Interviewer: The target is the FAD-binding FR-type domain of Giardia intestinalis flavohemoprotein-2: RQTRTFRVEEKTRVNEVICRFRLVPAKGGASVVQHKPGQYLAIFVRNPELFQHQQIRQYSIMSAPNSAYYEIAVHKDGAGTVSRYLHDHVDTGDLLEVAPPYGDFFLR

The starting design is a 90-residue minibinder: SPNEQRVRKLLAKTARVMAKLSSLISELERKKSAGEEIDVKRLQRYKDAYESANAVYQIMKSALASGEEDAYEDALMIAEQFLKENAEYQ

In silico complex, binder last:
Amino acid sequence: RQTRTFRVEEKTRVNEVICRFRLVPAKGGASVVQHKPGQYLAIFVRNPELFQHQQIRQYSIMSAPNSAYYEIAVHKDGAGTVSRYLHDHVDTGDLLEVAPPYGDFFLR
Amino acid sequence: SPNEQRVRKLLAKTARVMAKLSSLISELERKKSAGEEIDVKRLQRYKDAYESANAVYQIMKSALASGEEDAYEDALMIAEQFLKENAEYQ
């Protein structure tokens, strides 16, 4: 499966160090691959002004499973250049490349 | 499967990239701690590349744990692009 272009539908500042991003497919009316509890998204960032190469980071999916959107919580820390970029330079309407959900979580 | 075996091969390559980056980071951190002037932008580039490598590594491990063909295909696409862009650390 390929990465897809997502649009930030909502960005919510939870506190000084946490922003929540709601991500929807950039193409209107499209559904997302429904995640399972405990899965992650891989987020791809390409910005030649800030990063020599494409950056890849993973974030836990915080929303309940559904086929409409994902939500991730991004912690801004002093060493995290991509987390700072998401906090400071990515807003509602901006585009991100996102891979399908991955990761296993087993409840026995 | 052929895709599982290729994932294992790229997992090993990514681990070697991580080891190389860890070594480069450690050397610059040692010089910095000793009071030497270092290229701080280069140190940050190594750290950024290491974090991407780690994400790619975890994606491949997750695919192997799942055994699912779609997961192998996703991991291969991501890892091949990462290794191509980061060939200098191979």
């Amino acid at each position: 499966r390929q990465t897809r272009t997502f649009r930030v539908e909502e960005k919510t500042r939870v506190n000084e160090v946490i922003c929540r991003f709601r991500l929807v497919p950039a193409k209107g009316g499209a559904s997302v691959v429904q995640h399972k509890p405990g899965q992650y998204l891989a987020i791809f960032v390409r910005n030649p002004e800030l990063f020599q190469h494409q950056q890849i980071r993973q974030y836990s999916i915080m929303s309940a499973p559904n086929s409409a959107y994902y939500e991730i919580a991004v912690h801004k820390d002093g060493a995290g250049t991509v987390s700072r970029y998401l906090h400071d330079h990515v807003d509602t309407g901006d585009l991100l490349e996102v891979a399908p959900p991955y990761g296993d979580f087993f409840l026995r | 499967s052929p895709n599982e075996q290729r994932v294992r091969k790229l997992l090993a390559k990514t681990a070697r990239v991580m080891a190389k980056l860890s070594s480069l980071i450690s050397e610059l951190e040692r010089k910095k701690s000793a009071g030497e002037e270092i290229d701080v932008k280069r140190l940050q580039r190594y750290k950024d590349a290491y974090e991407s490598a780690n994400a790619v590594y975890q994606i491949m491990k997750s695919a192997l744990a799942s055994g699912e063909e779609d997961a192998y295909e996703d991991a291969l696409m991501i890892a091949e692009q990462f290794l191509k862009e980061n060939a200098e650390y191979q």

Where do they meet?

Designer: All structures and binding changes here come from computation, not measurement. The binder's second helix crosses a target strand, Gln55 to Gln58, and reaches loop residues Tyr102 and Gly103. Its third helix meets the target's Phe44, Arg46 and the loop around His53.

Interviewer: What does Ala55Gln do in the second helix?

Designer: Computed binding goes down sharply. Ala55 rests against the target's Ile56, and the mutant has no reliably predicted placement. There is probably too little room beside the strand for glutamine. The start remains the working design.

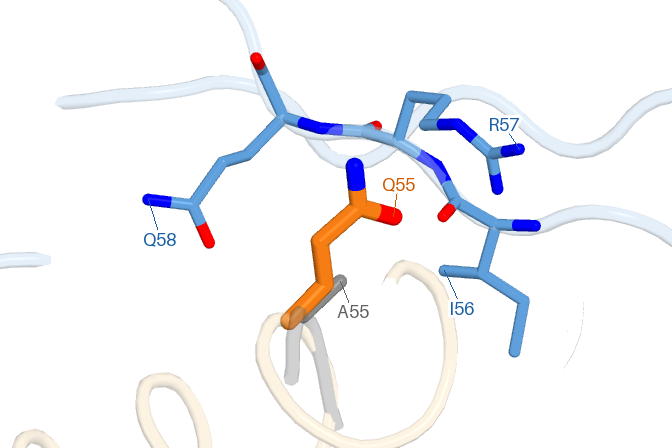
Ala55Gln overlaid on the earlier pose, with the old side chain gray, the new one orange, and target residues Ile56, Arg57 and Gln58 blue. Only one of the repeated predictions is pictured each time, with dashes for its possible hydrogen bonds; some don't hold up in repeat predictions, and the text doesn't count them.

Interviewer: What about Ser52Ala in the second helix with Glu85Ser in the third?

Designer: The pair is predicted to destabilize the complex greatly and is dropped. Ser52 hydrogen-bonds to the target's Gln55, Arg57 and Ile56 backbone, while Glu85 forms a salt bridge with target Arg46 and hydrogen bonds with His53 and Gln54. The mutant's position is uncertain, and losing either the hydroxyl or the charge could be responsible.

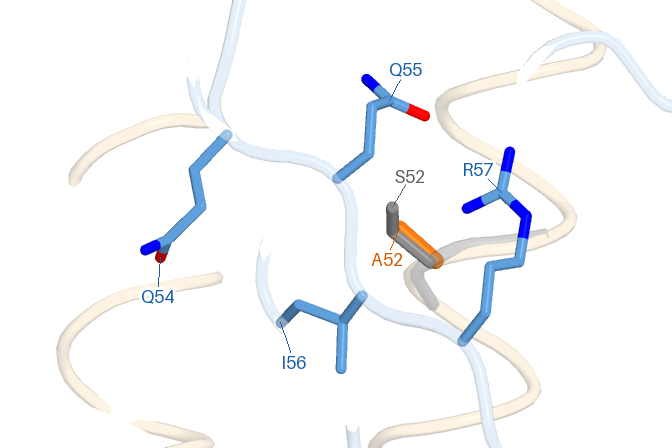
Ser52Ala overlaid on the earlier pose, beside target residues Gln54 to Arg57.

Interviewer: And Glu88Ser, in the binder's tail?

Designer: It is a far poorer predicted binder, so Glu88 stays. The glutamate hydrogen-bonds to the target's His53, and the mutant cannot be placed with confidence. That contact alone hardly explains so large a drop.

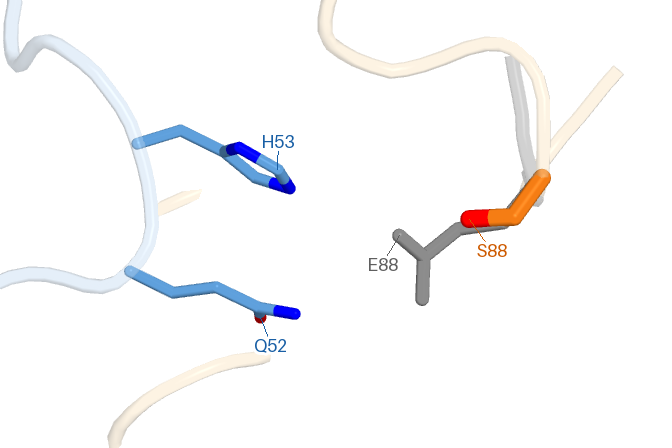
Glu88Ser overlaid on the earlier pose, near target Gln52 and His53.

Interviewer: How does Gln81Glu fare in the third helix?

Designer: It is predicted to stabilize the complex and becomes the working design. Gln81 only grazes the target's Arg46 and Gln54, whereas glutamate forms a salt bridge with Arg46. Adding negative charge at nearly the same size probably suits that arginine. Meanwhile, binder Glu85 settles against target His53, and Glu88 loses its hydrogen bond there.

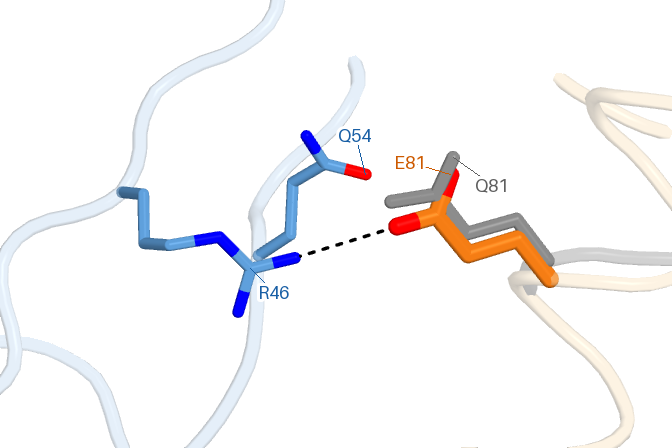
Gln81Glu with target Arg46 and Gln54.

Interviewer: What happens with Ile59Leu in the second helix?

Designer: Computed binding falls steeply, and isoleucine is kept. Ile59 lies against the target's Tyr102, while the mutant yields no dependable arrangement. Both side chains are hydrophobic and equal in size but branch at different carbons, which suggests that shape matters here.

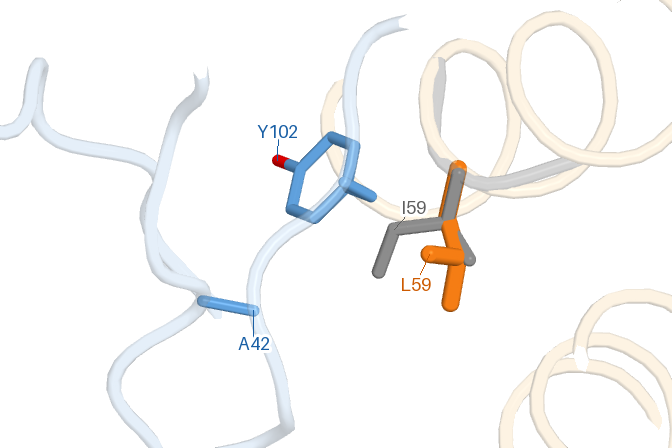
Ile59Leu overlaid on the earlier pose, with target Ala42 and Tyr102.

Interviewer: And its neighbour, Gln58Asn?

Designer: This mutant is a better predicted binder and takes over as the working design. The binder's glutamine simply leans on the target's own Gln58, whereas asparagine hydrogen-bonds to it. Being one carbon shorter seems to position the amide better.

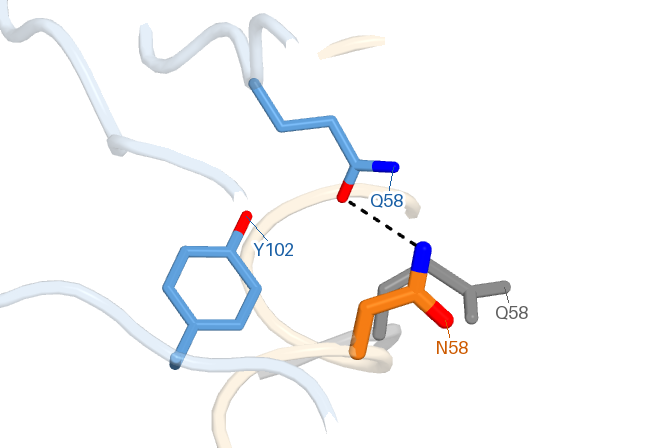
Binder Gln58Asn with target Gln58 and Tyr102.

Interviewer: What about Arg45Asn with Met77Ser, one on each contacting helix?

Designer: Computed binding goes up, and both join the working design. Asn45 touches the target's Gln52 as arginine does. Met77 only brushes target Arg1, while Ser77 sits against Gln2. Elsewhere, binder Lys41 gains a hydrogen bond to the target's Leu50 backbone, Asp48 meets target Gln55, and Glu88 regains its bond to His53. Smaller side chains may let the helices settle, but neither substitution can be credited alone.

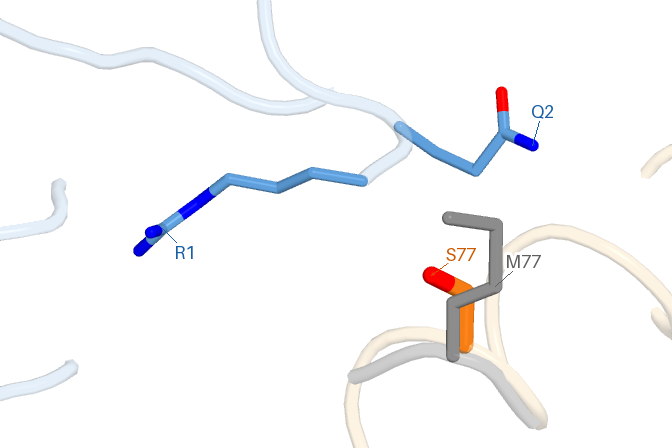
Met77Ser with target Arg1 and Gln2.

Interviewer: What does Ala65Tyr do, late in the second helix?

Designer: Predicted binding is about the same, so alanine stays. Ala65 contacts the target's Phe105, and tyrosine contacts Asp104 instead. This edge apparently has room for a ring without rewarding it.

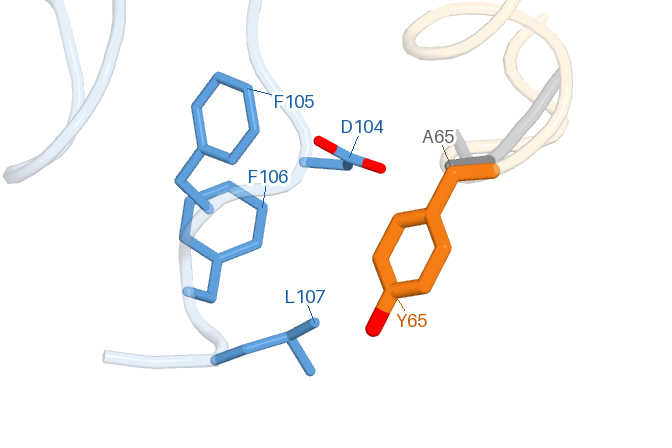
Ala65Tyr with target residues Asp104 to Leu107.

Interviewer: And Gln44Arg with Ala55Ser, both in that helix?

Designer: Computed binding holds level, and neither is kept. Arg44 retains glutamine's contact with target Thr81 and adds a hydrogen bond to the Ala79 backbone. Ser55 stays against target Ile56 and bonds to its backbone, but lacks alanine's contact with Arg57. Binder Phe82 also reaches Ile56, while Asp48 loses a salt bridge with Arg57. Gains and losses may cancel, and serine seems small enough for position 55.

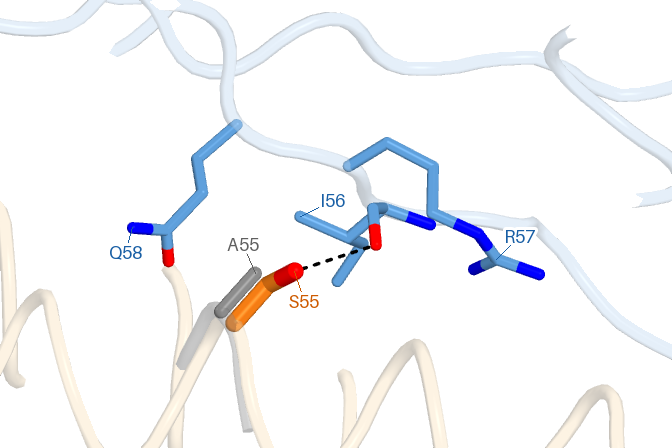
Ala55Ser with target Ile56, Arg57 and Gln58.

Interviewer: What if Asn58Gln is combined with Ser77Arg?

Designer: The mutant is a comparable predicted binder, leaving the working design as it is. Position 58 keeps touching target Gln58 but loses the hydrogen bond. Arg77 retains the contact with target Gln2 and bonds to the Arg1 backbone. Binder Asp74 shifts from Gln2 to a salt bridge with Arg1, and Asp48 loses its bridge to target Arg57. The new contacts may offset giving up asparagine.

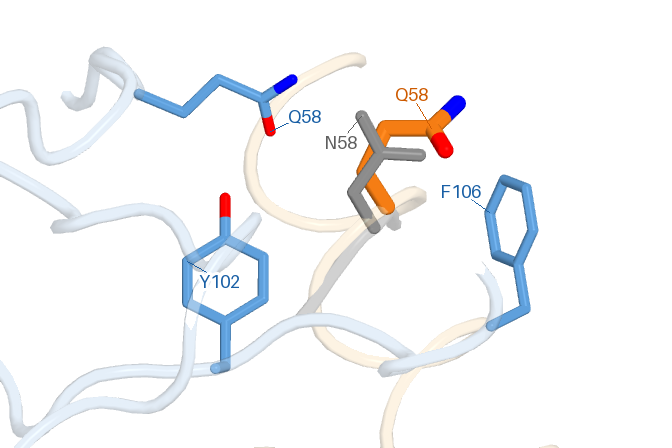
Binder Asn58Gln with target Gln58, Tyr102 and Phe106.

Interviewer: How about Asn86Thr in the third helix?

Designer: The complex's predicted stability is essentially unchanged, and Asn86 stays. Either residue rests against the target's His53. Binder Glu85 stops packing there, Glu88 loses its hydrogen bond, and Asp74 leaves target Gln2, so those particular contacts appear dispensable.

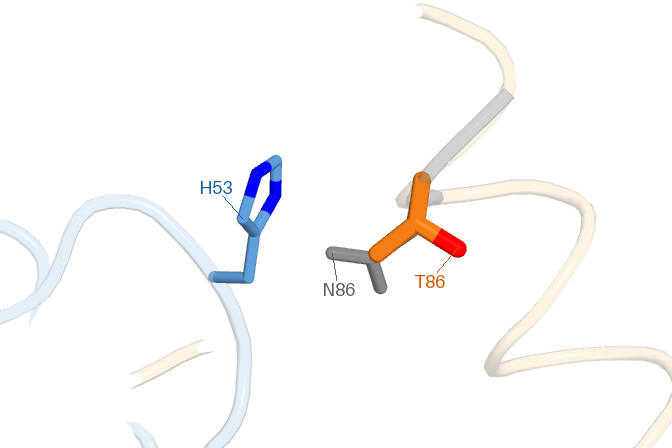
Asn86Thr with target His53.

Interviewer: And Gln44Ala in the second helix?

Designer: Computed binding hardly moves, and the substitution is not adopted. Gln44 touches the target's Thr81, while alanine makes no lasting contact. The glutamine probably contributes little.

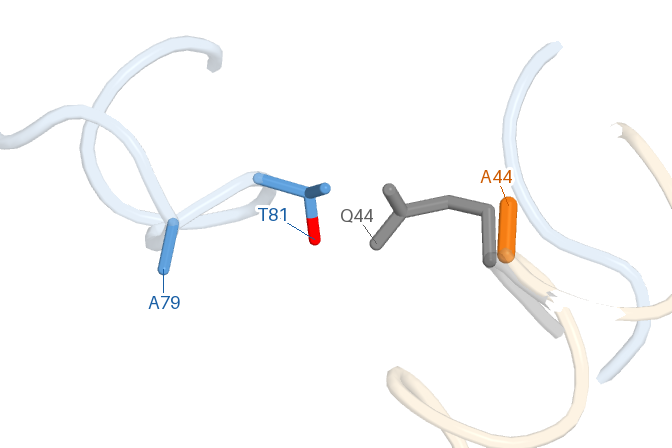
Gln44Ala with target Ala79 and Thr81.

Interviewer: What comes of Ser52Asp with Glu85Val?

Designer: They are predicted to destabilize the complex severely and are set aside. Asp52 keeps the bond to the target's Ile56 backbone and forms a salt bridge with Arg57, but loses serine's bond to Gln55. Val85 merely touches target His53, without glutamate's hydrogen bonds or bridge to Arg46. Binder Glu81 loses its bridge too, and Lys41 and Asn45 lose their contacts. Leaving Arg46 unpaired is a plausible cause, though either substitution may contribute.

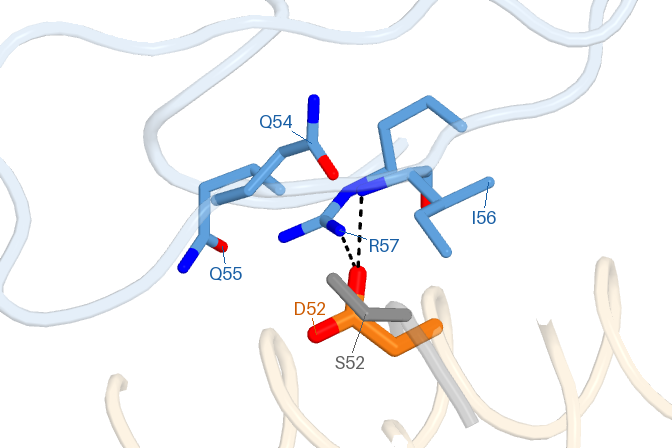
Ser52Asp with target residues Gln54 to Arg57.

Interviewer: What about Asp48Asn with Ser62Arg, both in the second helix?

Designer: That is a poorer predicted binder, so neither is retained. Asp48 has a salt bridge to the target's Arg57, a hydrogen bond to Thr81 and contact with Gln55. Asparagine trades these for backbone-mediated bonds with Arg57 and Gly80. Arg62 lies against target Tyr102 and Gly103 but lacks serine's bond to the Gly103 backbone and contact with Phe105. The cost could come from the lost charge, the lost hydroxyl or both.

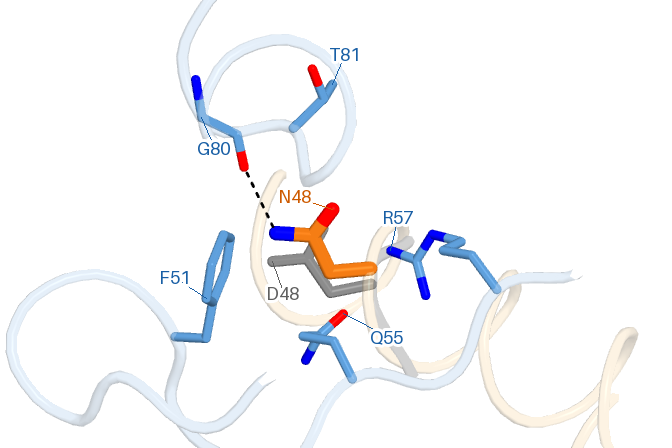
Asp48Asn with target Phe51, Gln55, Arg57, Gly80 and Thr81.

Interviewer: And Glu85Lys on its own?

Designer: Computed binding goes far down, and glutamate stays. Glu85 engages the target's Arg46, His53 and Gln54, whereas lysine scarcely reaches His53. Binder Glu81 also loses its salt bridge with Arg46. A positive charge beside that arginine probably disrupts the whole cluster.

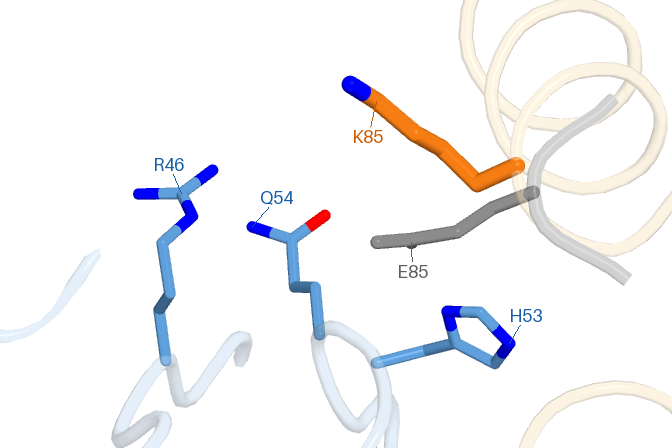
Glu85Lys with target Arg46, His53 and Gln54.

Interviewer: How does Ser52His fare?

Designer: It is a much poorer predicted binder and is not kept. Histidine presses against the target's Gln55 and Ile56 and bonds to the Gln54 backbone, replacing serine's hydrogen bonds along the strand. Binder Asp48 rearranges its contacts, Asn45 leaves target Gln52, and Glu81 loses its salt bridge. The ring is probably bulky enough to shift the binder.

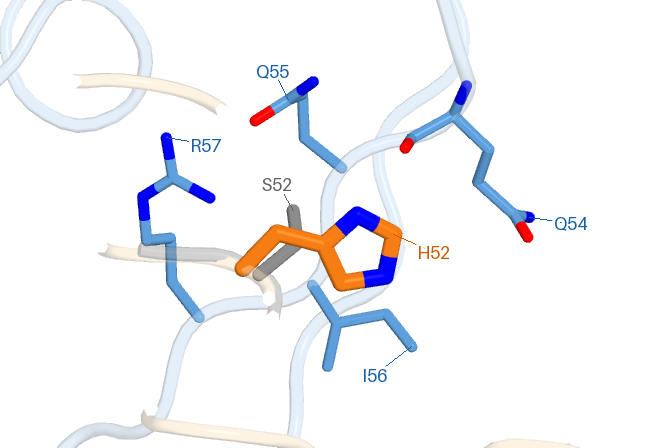
Ser52His with target residues Gln54 to Arg57.

Interviewer: Which design comes out best overall?

Designer: The one carrying Arg45Asn, Gln58Asn, Met77Ser and Gln81Glu, a far better predicted binder than the start, with a confidently modelled interface. Its sequence is: SPNEQRVRKLLAKTARVMAKLSSLISELERKKSAGEEIDVKRLQNYKDAYESANAVYNIMKSALASGEEDAYEDALSIAEEFLKENAEYQ

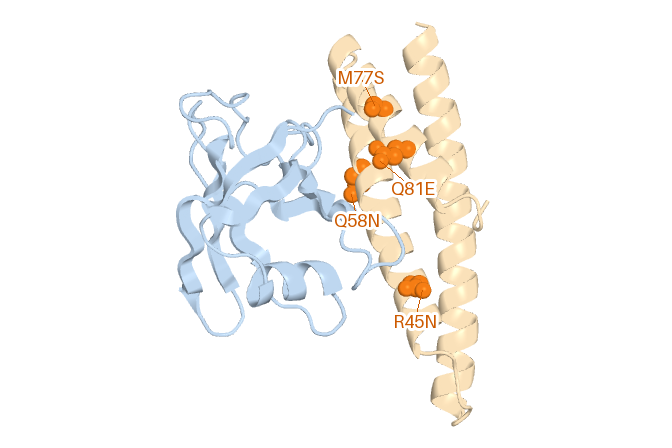
The whole final complex, with the target pale blue, the binder pale orange and side chains that differ from the start as orange spheres.

Interviewer: So what does this target want from a binder?

Designer: The predictions favor acidic residues facing its arginines: binder Glu81 and Glu85 at Arg46 and, less certainly, Asp48 at Arg57. Along the target strand, they favor compact binder side chains, with a hydrogen-bonding serine at 52, alanine or perhaps serine at 55, and asparagine at 58. They also favor Ile59 against target Tyr102, and Glu88 in the tail for reasons the contacts leave unclear. Support for Asn45, Ser62 and Ser77 comes only from paired substitutions, while binder positions 44, 65 and 86 look tolerant.

The changes to avoid, on these predictions, are bulk at 52 or 55, leucine at 59, and loss of the glutamate at 85 or 88.